User: The target is dolichyl-phosphate mannose synthase from Bacillota.

Target sequence: MKLHLVMPMAGGGTRFENGCFDMPKPLIVLHGHPFFYWATESVAKNIKLEGITFVVLQEHIEKYEIGKRILDYYPDAQIVTVPNVLKGAVLTCKEGISSIKDDIPILFNDCDHLFRSELFRSFCQNDANDRIDAGLLTFKSNKPCYSYVLYDDCKNVIGTIEKEVVSDDAICGAYYFRDKETFIQAFQEYMNNCNYSEYYVSGLYNIMAKNNKKIGVFNTDIHIPFGTPEEFQDAQNMSFSEF

Starting minibinder: GLQDFLDRTFRPLFALVAAARRAIRRIADAVDRRRARHDARGGAAGDPDEERRIQELERIVLRMKRAVAIFRIALRKAAGDLRDLGFDLPRDRD

The predicted pose of the binder on its target:
């Protein structure tokens, strides 16, 4: 399959909490490249893409020329600009899908991590016969700061929970949807049934599980987050040469 | 009527979930402290019987967290369905 990659980079989390950096997160340099490069290459390096859409704040276009910086790396990427920070990553994701054709699979990917998943790569390459509606990429953790997959006794996904350890599968910021319609159907119900203070993407999977959608889980072989100052410091001390 | 009954039923159920989550967190923290002490003294290589005991405690904590999470999701789904029918129910927010 060829999936469309959407990079939601217009949310409230585009700056570190205390303003320690002059640049928004997507443009912070790590090992010689901006965050968005490492996050995008986690998918683009080994998975065939139909296209790439970046969703960015208008302020970042005007103040930091983020559009030009993205096009230096990905000349064929689409840039979608939003005027203001929206109330959760799901709303940012929604802005990035309007130009995507109905039958194209979609991956939404956060800009503040590096990952490799052989399971997901193989699924994208070979799995016309593996019919799932949506998928979650995961890494092993027990830290309460992450979101977690909730399983039943048969290892079926029955939900997700923000910031509570209910399994050993922490959700990384990569979210697969079979097509635009699957995302939109979940999105429409989620707008009336969100239990969080903002619209986290993981919450869509509670809607989909309730509606008996088939949800796959794709563990990562490598996951390096850099979305907090502590994670960024740790990532600076790691070698990215094997990526 | 039915609206008042549903409100009086769901409000204490969400409060019970919150209390259970707090209690389990305290147990989890105690198990985490025991794990940290054990690891500092050589971990499984130093005391394999303690490693086994800690692993069992960790499995019990995870089981409790999972059970409460499943119940919470069921309550949220039921409340959501009732809101779709036009009832006004308390929201269970993080």
């Amino acid at each position: 399959m060829k999936l469309h990659l959407v990079m939601p980079m217009a949310g409230g989390g585009t700056r570190f909490e205390n303003g320690c950096f002059d640049m928004p997160k997507p443009l912070i340099v790590l090992h010689g490249h901006p965050f968005f490069y490492w996050a995008t290459e986690s998918v683009a390096k080994n998975i065939k893409l139909e296209g790439i859409t970046f969703v960015v704040l208008q302020e970042h276009i005007e103040k930091y020329e983020i559009g030009k910086r993205i096009l230096d790396y990905y000349p064929d990427a689409q840039i979608v600009t939003v005027p203001n920070v929206l109330k959760g990553a799901v709303l940012t994701c929604k802005e990035g899908i309007s130009s995507i054709k109905d039958d194209i699979p979609i991956l939404f990917n956060d800009c503040d991590h590096l990952f490799r998943s052989e399971l997901f790569r193989s699924f994208c390459q070979n799995d016309a016969n593996d019919r799932i509606d949506a998928g979650l990429l995961t890494f092993k953790s027990n830290k309460p700061c992450y979101s977690y997959v909730l399983y039943d006794d048969c290892k079926n996904v029955i939900g997700t929970i923000e910031k509570e350890v209910v399994s050993d599968d922490a959700i990384c910021g990569a979210y697969y949807f079979r097509d635009k319609e699957t995302f939109i159907q979940a999105f429409q119900e989620y707008m009336n049934n969100c239990n969080y203070s903002e619209y986290y993407v993981s919450g869509l999977y509670n809607i989909m599980a309730k509606n008996n959608k088939k949800i796959g889980v794709f563990n990562t072989d490598i996951h390096i987050p850099f979305g907090t100052p502590e994670e960024f410091q740790d990532a600076q001390n790691m070698s990215f040469s094997e990526f | 009527g039915l609206q008042d009954f549903l409100d009086r039923t769901f409000r204490p159920l969400f409060a019970l979930v919150a209390a259970a989550r707090r209690a389990i967190r305290r147990i989890a923290d105690a198990v985490d402290r025991r794990r940290a002490r054990h690891d500092a003294r050589g971990g499984a290589a130093g005391d394999p019987d303690e490693e086994r005991r800690i692993q069992e405690l960790e499995r019990i904590v995870l089981r409790m967290k999972r059970a409460v999470a499943i119940f919470r999701i069921a309550l949220r789904k039921a409340a959501g369905d009732l809101r779709d029918l036009g009832f006004d129910l308390p929201r269970d927010r993080d």

All structures here are computed, and effects on binding are inferred from those models rather than measured.

What does Arg76→Met do in the binder's second helix?

Expert: Predicted binding is essentially unchanged. Methionine rests against the target's Asn195 just as arginine does, suggesting that this contact needs no charge. Nearby, binder Ala69 picks up target Ile161, while binder Ile73 loses target Leu150. The starting sequence remains the working design.

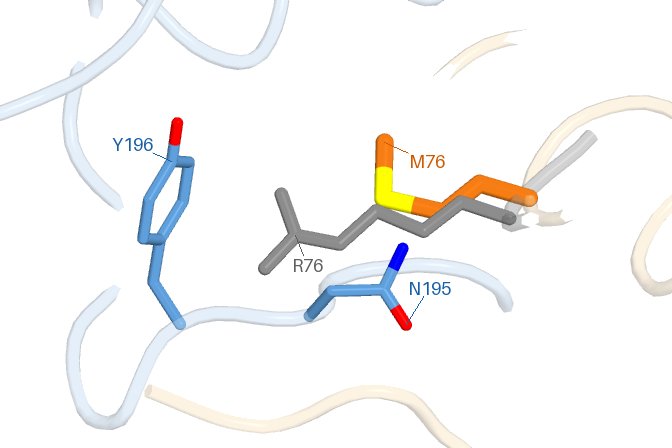
Arg76→Met beside target Asn195 and Tyr196, with the old side chain gray, the new one orange and target residues blue. Each close-up shows one of several predicted models, with close polar atoms joined by dashes; some don't hold up in repeat predictions, and the text doesn't count them.

User: What about Lys77→Arg, next door?

Expert: Predicted binding is greatly improved, and this becomes the working design. Both side chains lie against target Lys210, but arginine adds a hydrogen bond to the backbone of target Ile158. The charge is the same, so the benefit may come from that bond or from how the flat guanidinium group fits here.

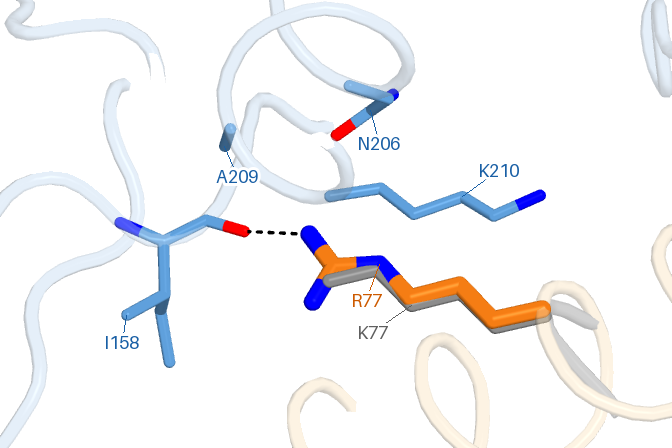
Lys77→Arg with target Ile158, Asn206, Ala209 and Lys210.

User: And Lys65→Leu, earlier in that helix?

Expert: The predicted effect is neutral, so Lys65 stays. Either side chain only grazes target Val165 and Val166, so leucine's hydrophobic surface apparently finds little to cover. Binder Leu62 gains contact with target Ser167, and binder Asp94 loses target Tyr196.

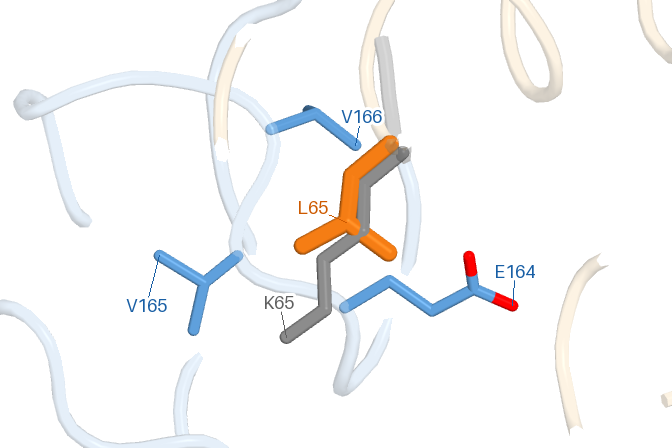
Lys65→Leu near target Glu164, Val165 and Val166.

User: How does Ala69→Ile fare, also in the second helix?

Expert: It is expected to reduce affinity and is dropped. Alanine sits against target Leu150, whereas isoleucine meets target Ile161. Binder Arg91's neighbor in the tail, Arg93, gains a hydrogen bond to the backbone of target Cys194, but binder Arg66 loses its bond to target Asp152, and binder Ile73 leaves Leu150. The branched side chain may be nudging the helix out of place.

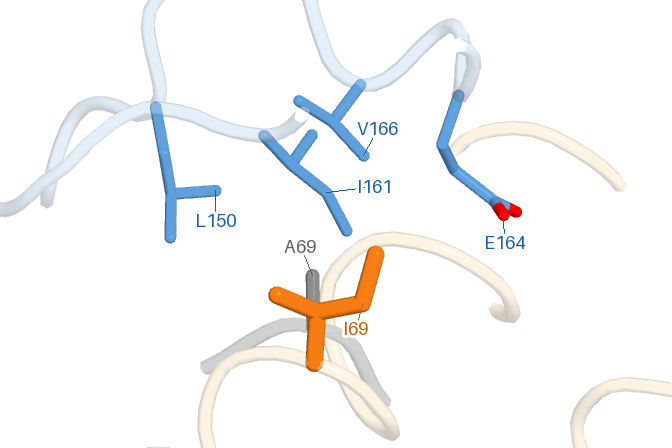
Ala69→Ile among target Leu150, Ile161, Glu164 and Val166.

User: What happens with Arg83→His, farther along the helix?

Expert: Predicted binding is about the same, and Arg83 is retained. Arginine only brushes target Asn193, and histidine has no lasting contact. The salt bridge between binder Asp81 and target Lys210 also disappears, at little apparent cost.

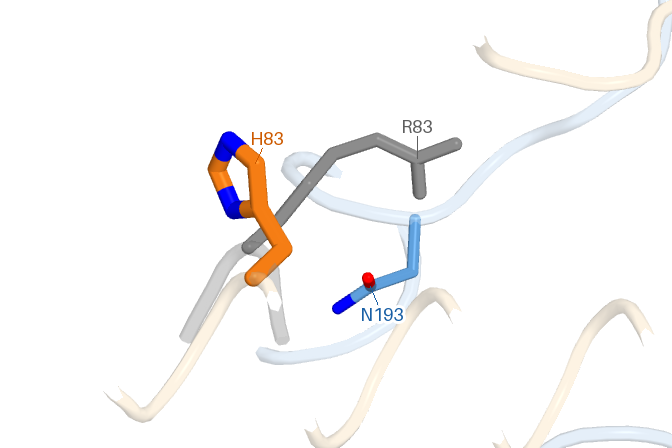
Arg83→His beside target Asn193.

User: Suppose the replacement is Ala69→Arg?

Expert: That design is far less likely to bind, by the model, so alanine stays. No reliable bound arrangement emerges, leaving no new contacts to interpret. Plausibly, a long, charged side chain cannot fit where alanine's methyl group meets the hydrophobic Leu150 of the target.

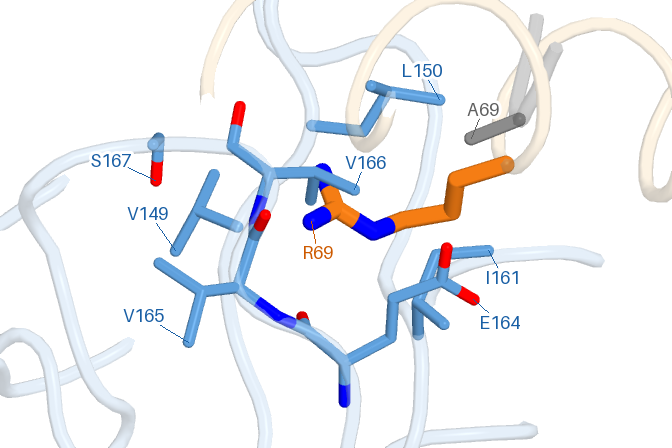
Ala69→Arg laid onto the working design's pose, near target Leu150, Ile161, Glu164 and Val166.

User: What does Arg66→Gln do in the same helix?

Expert: It leaves predicted binding roughly unchanged and is not adopted. Arginine hydrogen-bonds to the backbone of target Tyr151 and Asp152 and forms a salt bridge with Asp153. Glutamine instead lies against target Leu150 and Val166 and bonds to the Val166 backbone. This alternative attachment seems to compensate, although binder Ile73 loses Leu150.

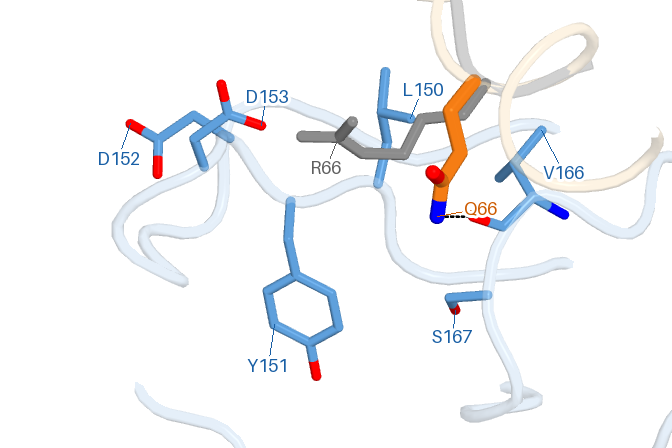
Arg66→Gln with target Leu150, Tyr151, Asp152, Asp153 and Val166.

User: And Arg66→Met?

Expert: The predicted effect is negative, so the working design keeps arginine. Methionine gives up the hydrogen bonds and salt bridge and only skims target Leu150, Tyr151 and Val166. Taken with glutamine, this suggests that position 66 needs a hydrogen-bond donor more than a charge.

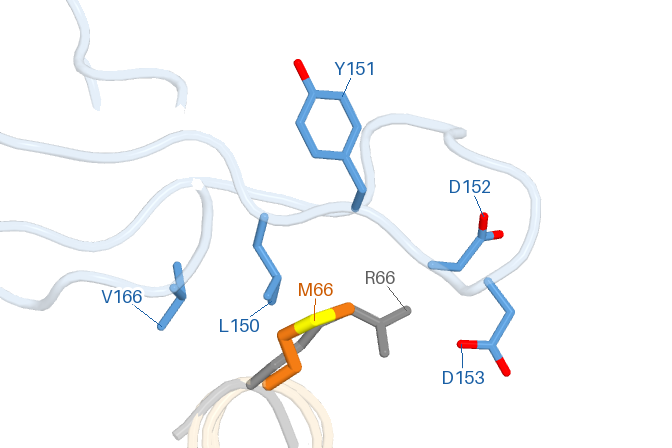
Arg66→Met with target Leu150, Tyr151, Asp152, Asp153 and Val166.

User: What about Ile70→Pro, one helical turn on?

Expert: This step is expected to hurt binding and is discarded. Proline still touches target Leu150 and Ile158, as isoleucine does, but binder Arg66 loses its bond to target Asp152, and binder Ile73 loses Leu150. Proline lacks the backbone hydrogen that a helix relies on, so it may distort this stretch.

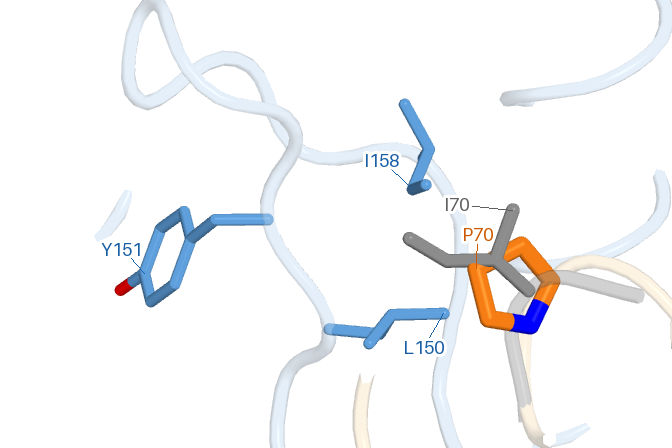
Ile70→Pro beside target Leu150, Tyr151 and Ile158.

User: What if Ile70→His comes with Arg91→Leu, in the binder's tail loop?

Expert: Predicted binding is reduced, and neither is kept. Histidine preserves the contacts with target Leu150 and Ile158 and adds a hydrogen bond to the Tyr151 backbone. Leucine forfeits arginine's bond to the backbone of target Asn192 and scarcely reaches Cys194 and Asn195. Binder Arg66 trades its bond to target Asp152 for contact with Val166, while the backbone of binder Asp92 bonds to target Asn195. A polar ring on a hydrophobic patch could be responsible, as could the lost bonds; the replacements cannot be separated.

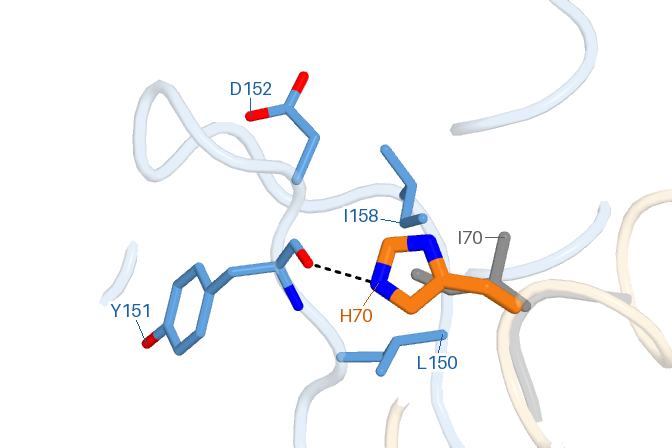
Ile70→His with target Leu150, Tyr151, Asp152 and Ile158.

User: How about Ala45→Gly, in a binder loop, together with Arg77→His?

Expert: The pair is expected to enhance affinity, and both enter the working design. Position 45 has no lasting target contact with either residue. Histidine stays against target Lys210 but lacks arginine's bond to Ile158, so that bond appears dispensable. The contacts do not explain the gain, and neither replacement can take sole credit.

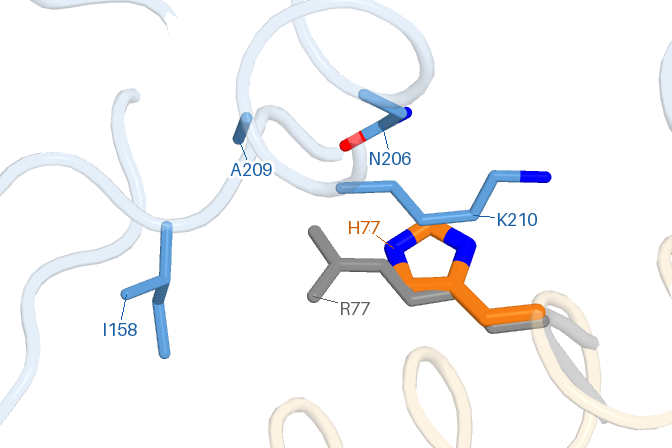
Arg77→His with target Ile158, Asn206, Ala209 and Lys210.

User: What follows from Arg21→Lys, in the first helix, plus Ala69→Met?

Expert: The model makes this design less likely to bind, so both are set aside. Arginine's salt bridge with target Glu164 dwindles to a faint contact with lysine. Methionine keeps alanine's current partners, target Leu150 and Ile161, and adds Val166, while binder Asp94 gains a backbone hydrogen bond with target Asn195. The lost bridge, crowding at position 69, or both may outweigh these additions.

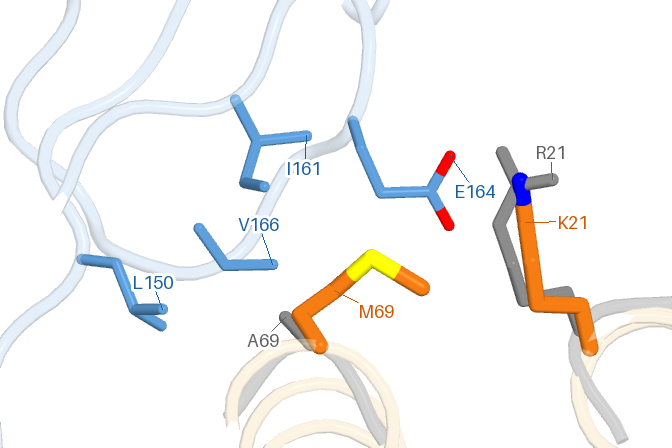
Ala69→Met and Arg21→Lys with target Leu150, Ile161, Glu164 and Val166.

User: And Arg76→Trp?

Expert: Predicted binding is improved, and tryptophan is carried forward. Arginine lies against target Asn195, whereas the broad indole ring also reaches Ile161 and Tyr196. That wider coverage, which methionine lacks, is a likely reason. Elsewhere, binder Arg83 gains a hydrogen bond to target Asn193 and binder Arg91 to the backbone of target Cys194, while binder Asp94 leaves Tyr196.

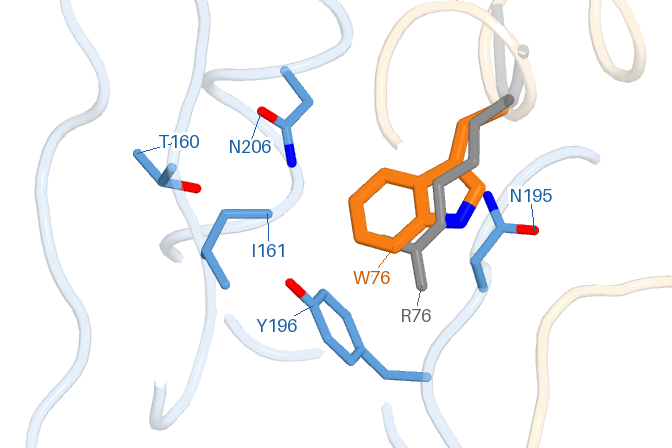
Arg76→Trp among target Thr160, Ile161, Asn195, Tyr196 and Asn206.

User: What about Pro12→Phe in the first helix, with Lys65→Arg and Gly80→Ile in the second?

Expert: The predicted effect is positive, and all three join the working design. Position 12 has no stable target contact before or after. Arg65 settles against target Val165, which lysine only grazes. Ile80 rests on target Asn193 and Lys210, where glycine hardly reaches Asn193. Binder Trp76 exchanges target Tyr196 for Asn206, which binder His77 releases. Added packing may help, as may steadier helices without proline and glycine, but this step isolates no single cause.

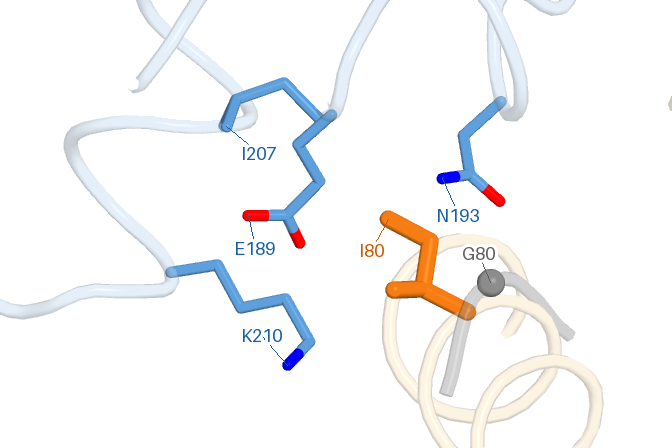
Gly80→Ile with target Glu189, Asn193, Ile207 and Lys210.

User: What does Arg91→Trp do in the tail?

Expert: It is expected to reduce affinity, so Arg91 stays. Tryptophan leans on target Asn193 in place of arginine's hydrogen bond to the Cys194 backbone. Binder Trp76 loses target Ile161, and binder Asp92 loses its packing against target Asn195. These losses seem to outweigh new bonds from binder Arg66 and Trp76 to the backbone of target Asp152 and Asn193, respectively, and contact between binder Ile73 and target Leu150.

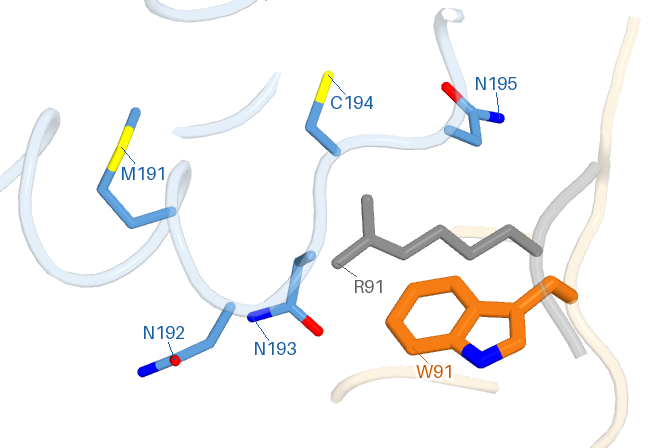
Arg91→Trp beside target Asn192, Asn193, Cys194 and Asn195.

User: Which design comes out best overall?

Expert: It is the working design carrying Pro12→Phe, Ala45→Gly, Lys65→Arg, Arg76→Trp, Lys77→His (by way of arginine) and Gly80→Ile. Its predicted binding is greatly improved over the start, and its interface is modelled with confidence.

Final sequence: GLQDFLDRTFRFLFALVAAARRAIRRIADAVDRRRARHDARGGAGGDPDEERRIQELERIVLRMRRAVAIFRIALWHAAIDLRDLGFDLPRDRD

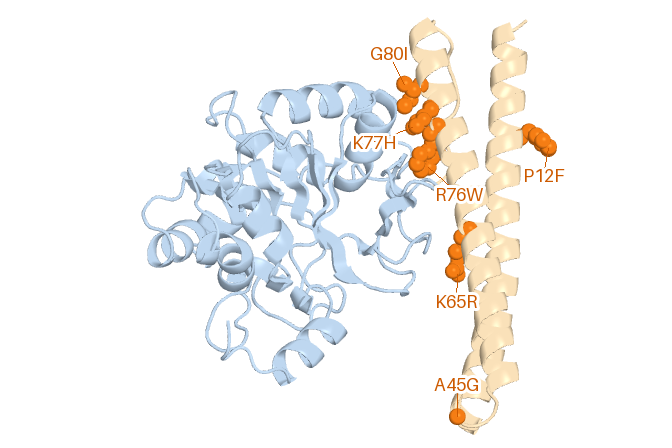
The whole final complex, with the target pale blue, the binder pale orange and side chains that differ from the start as orange spheres.

User: What does this target want from a binder?

Expert: The predictions favor a helix presenting a hydrophobic face to the target's strands around Leu150, Ile158 and Ile161. On the binder, that means a small residue at 69, isoleucines retained at 70 and 73, and a broad aromatic at 76. Beside target Lys210, they favor arginine or histidine over lysine at 77, and isoleucine at 80, though His77 and Ile80 each arrive alongside other replacements.

Around this core, they favor polar attachments: a hydrogen-bond donor at binder position 66, and arginine at 91 reaching the target's backbone. The final model also has salt bridges from binder Arg21 and Arg25 to target Glu164, and from binder Asp81 to target Lys210. Binder Asp84 remains near the like-charged target Glu189, a possible repulsion that no step tests.

The predictions argue against bulk at 69, especially charged bulk, against proline at 70, and against trading the hydrogen bonds at 66 or 91 for hydrophobic side chains.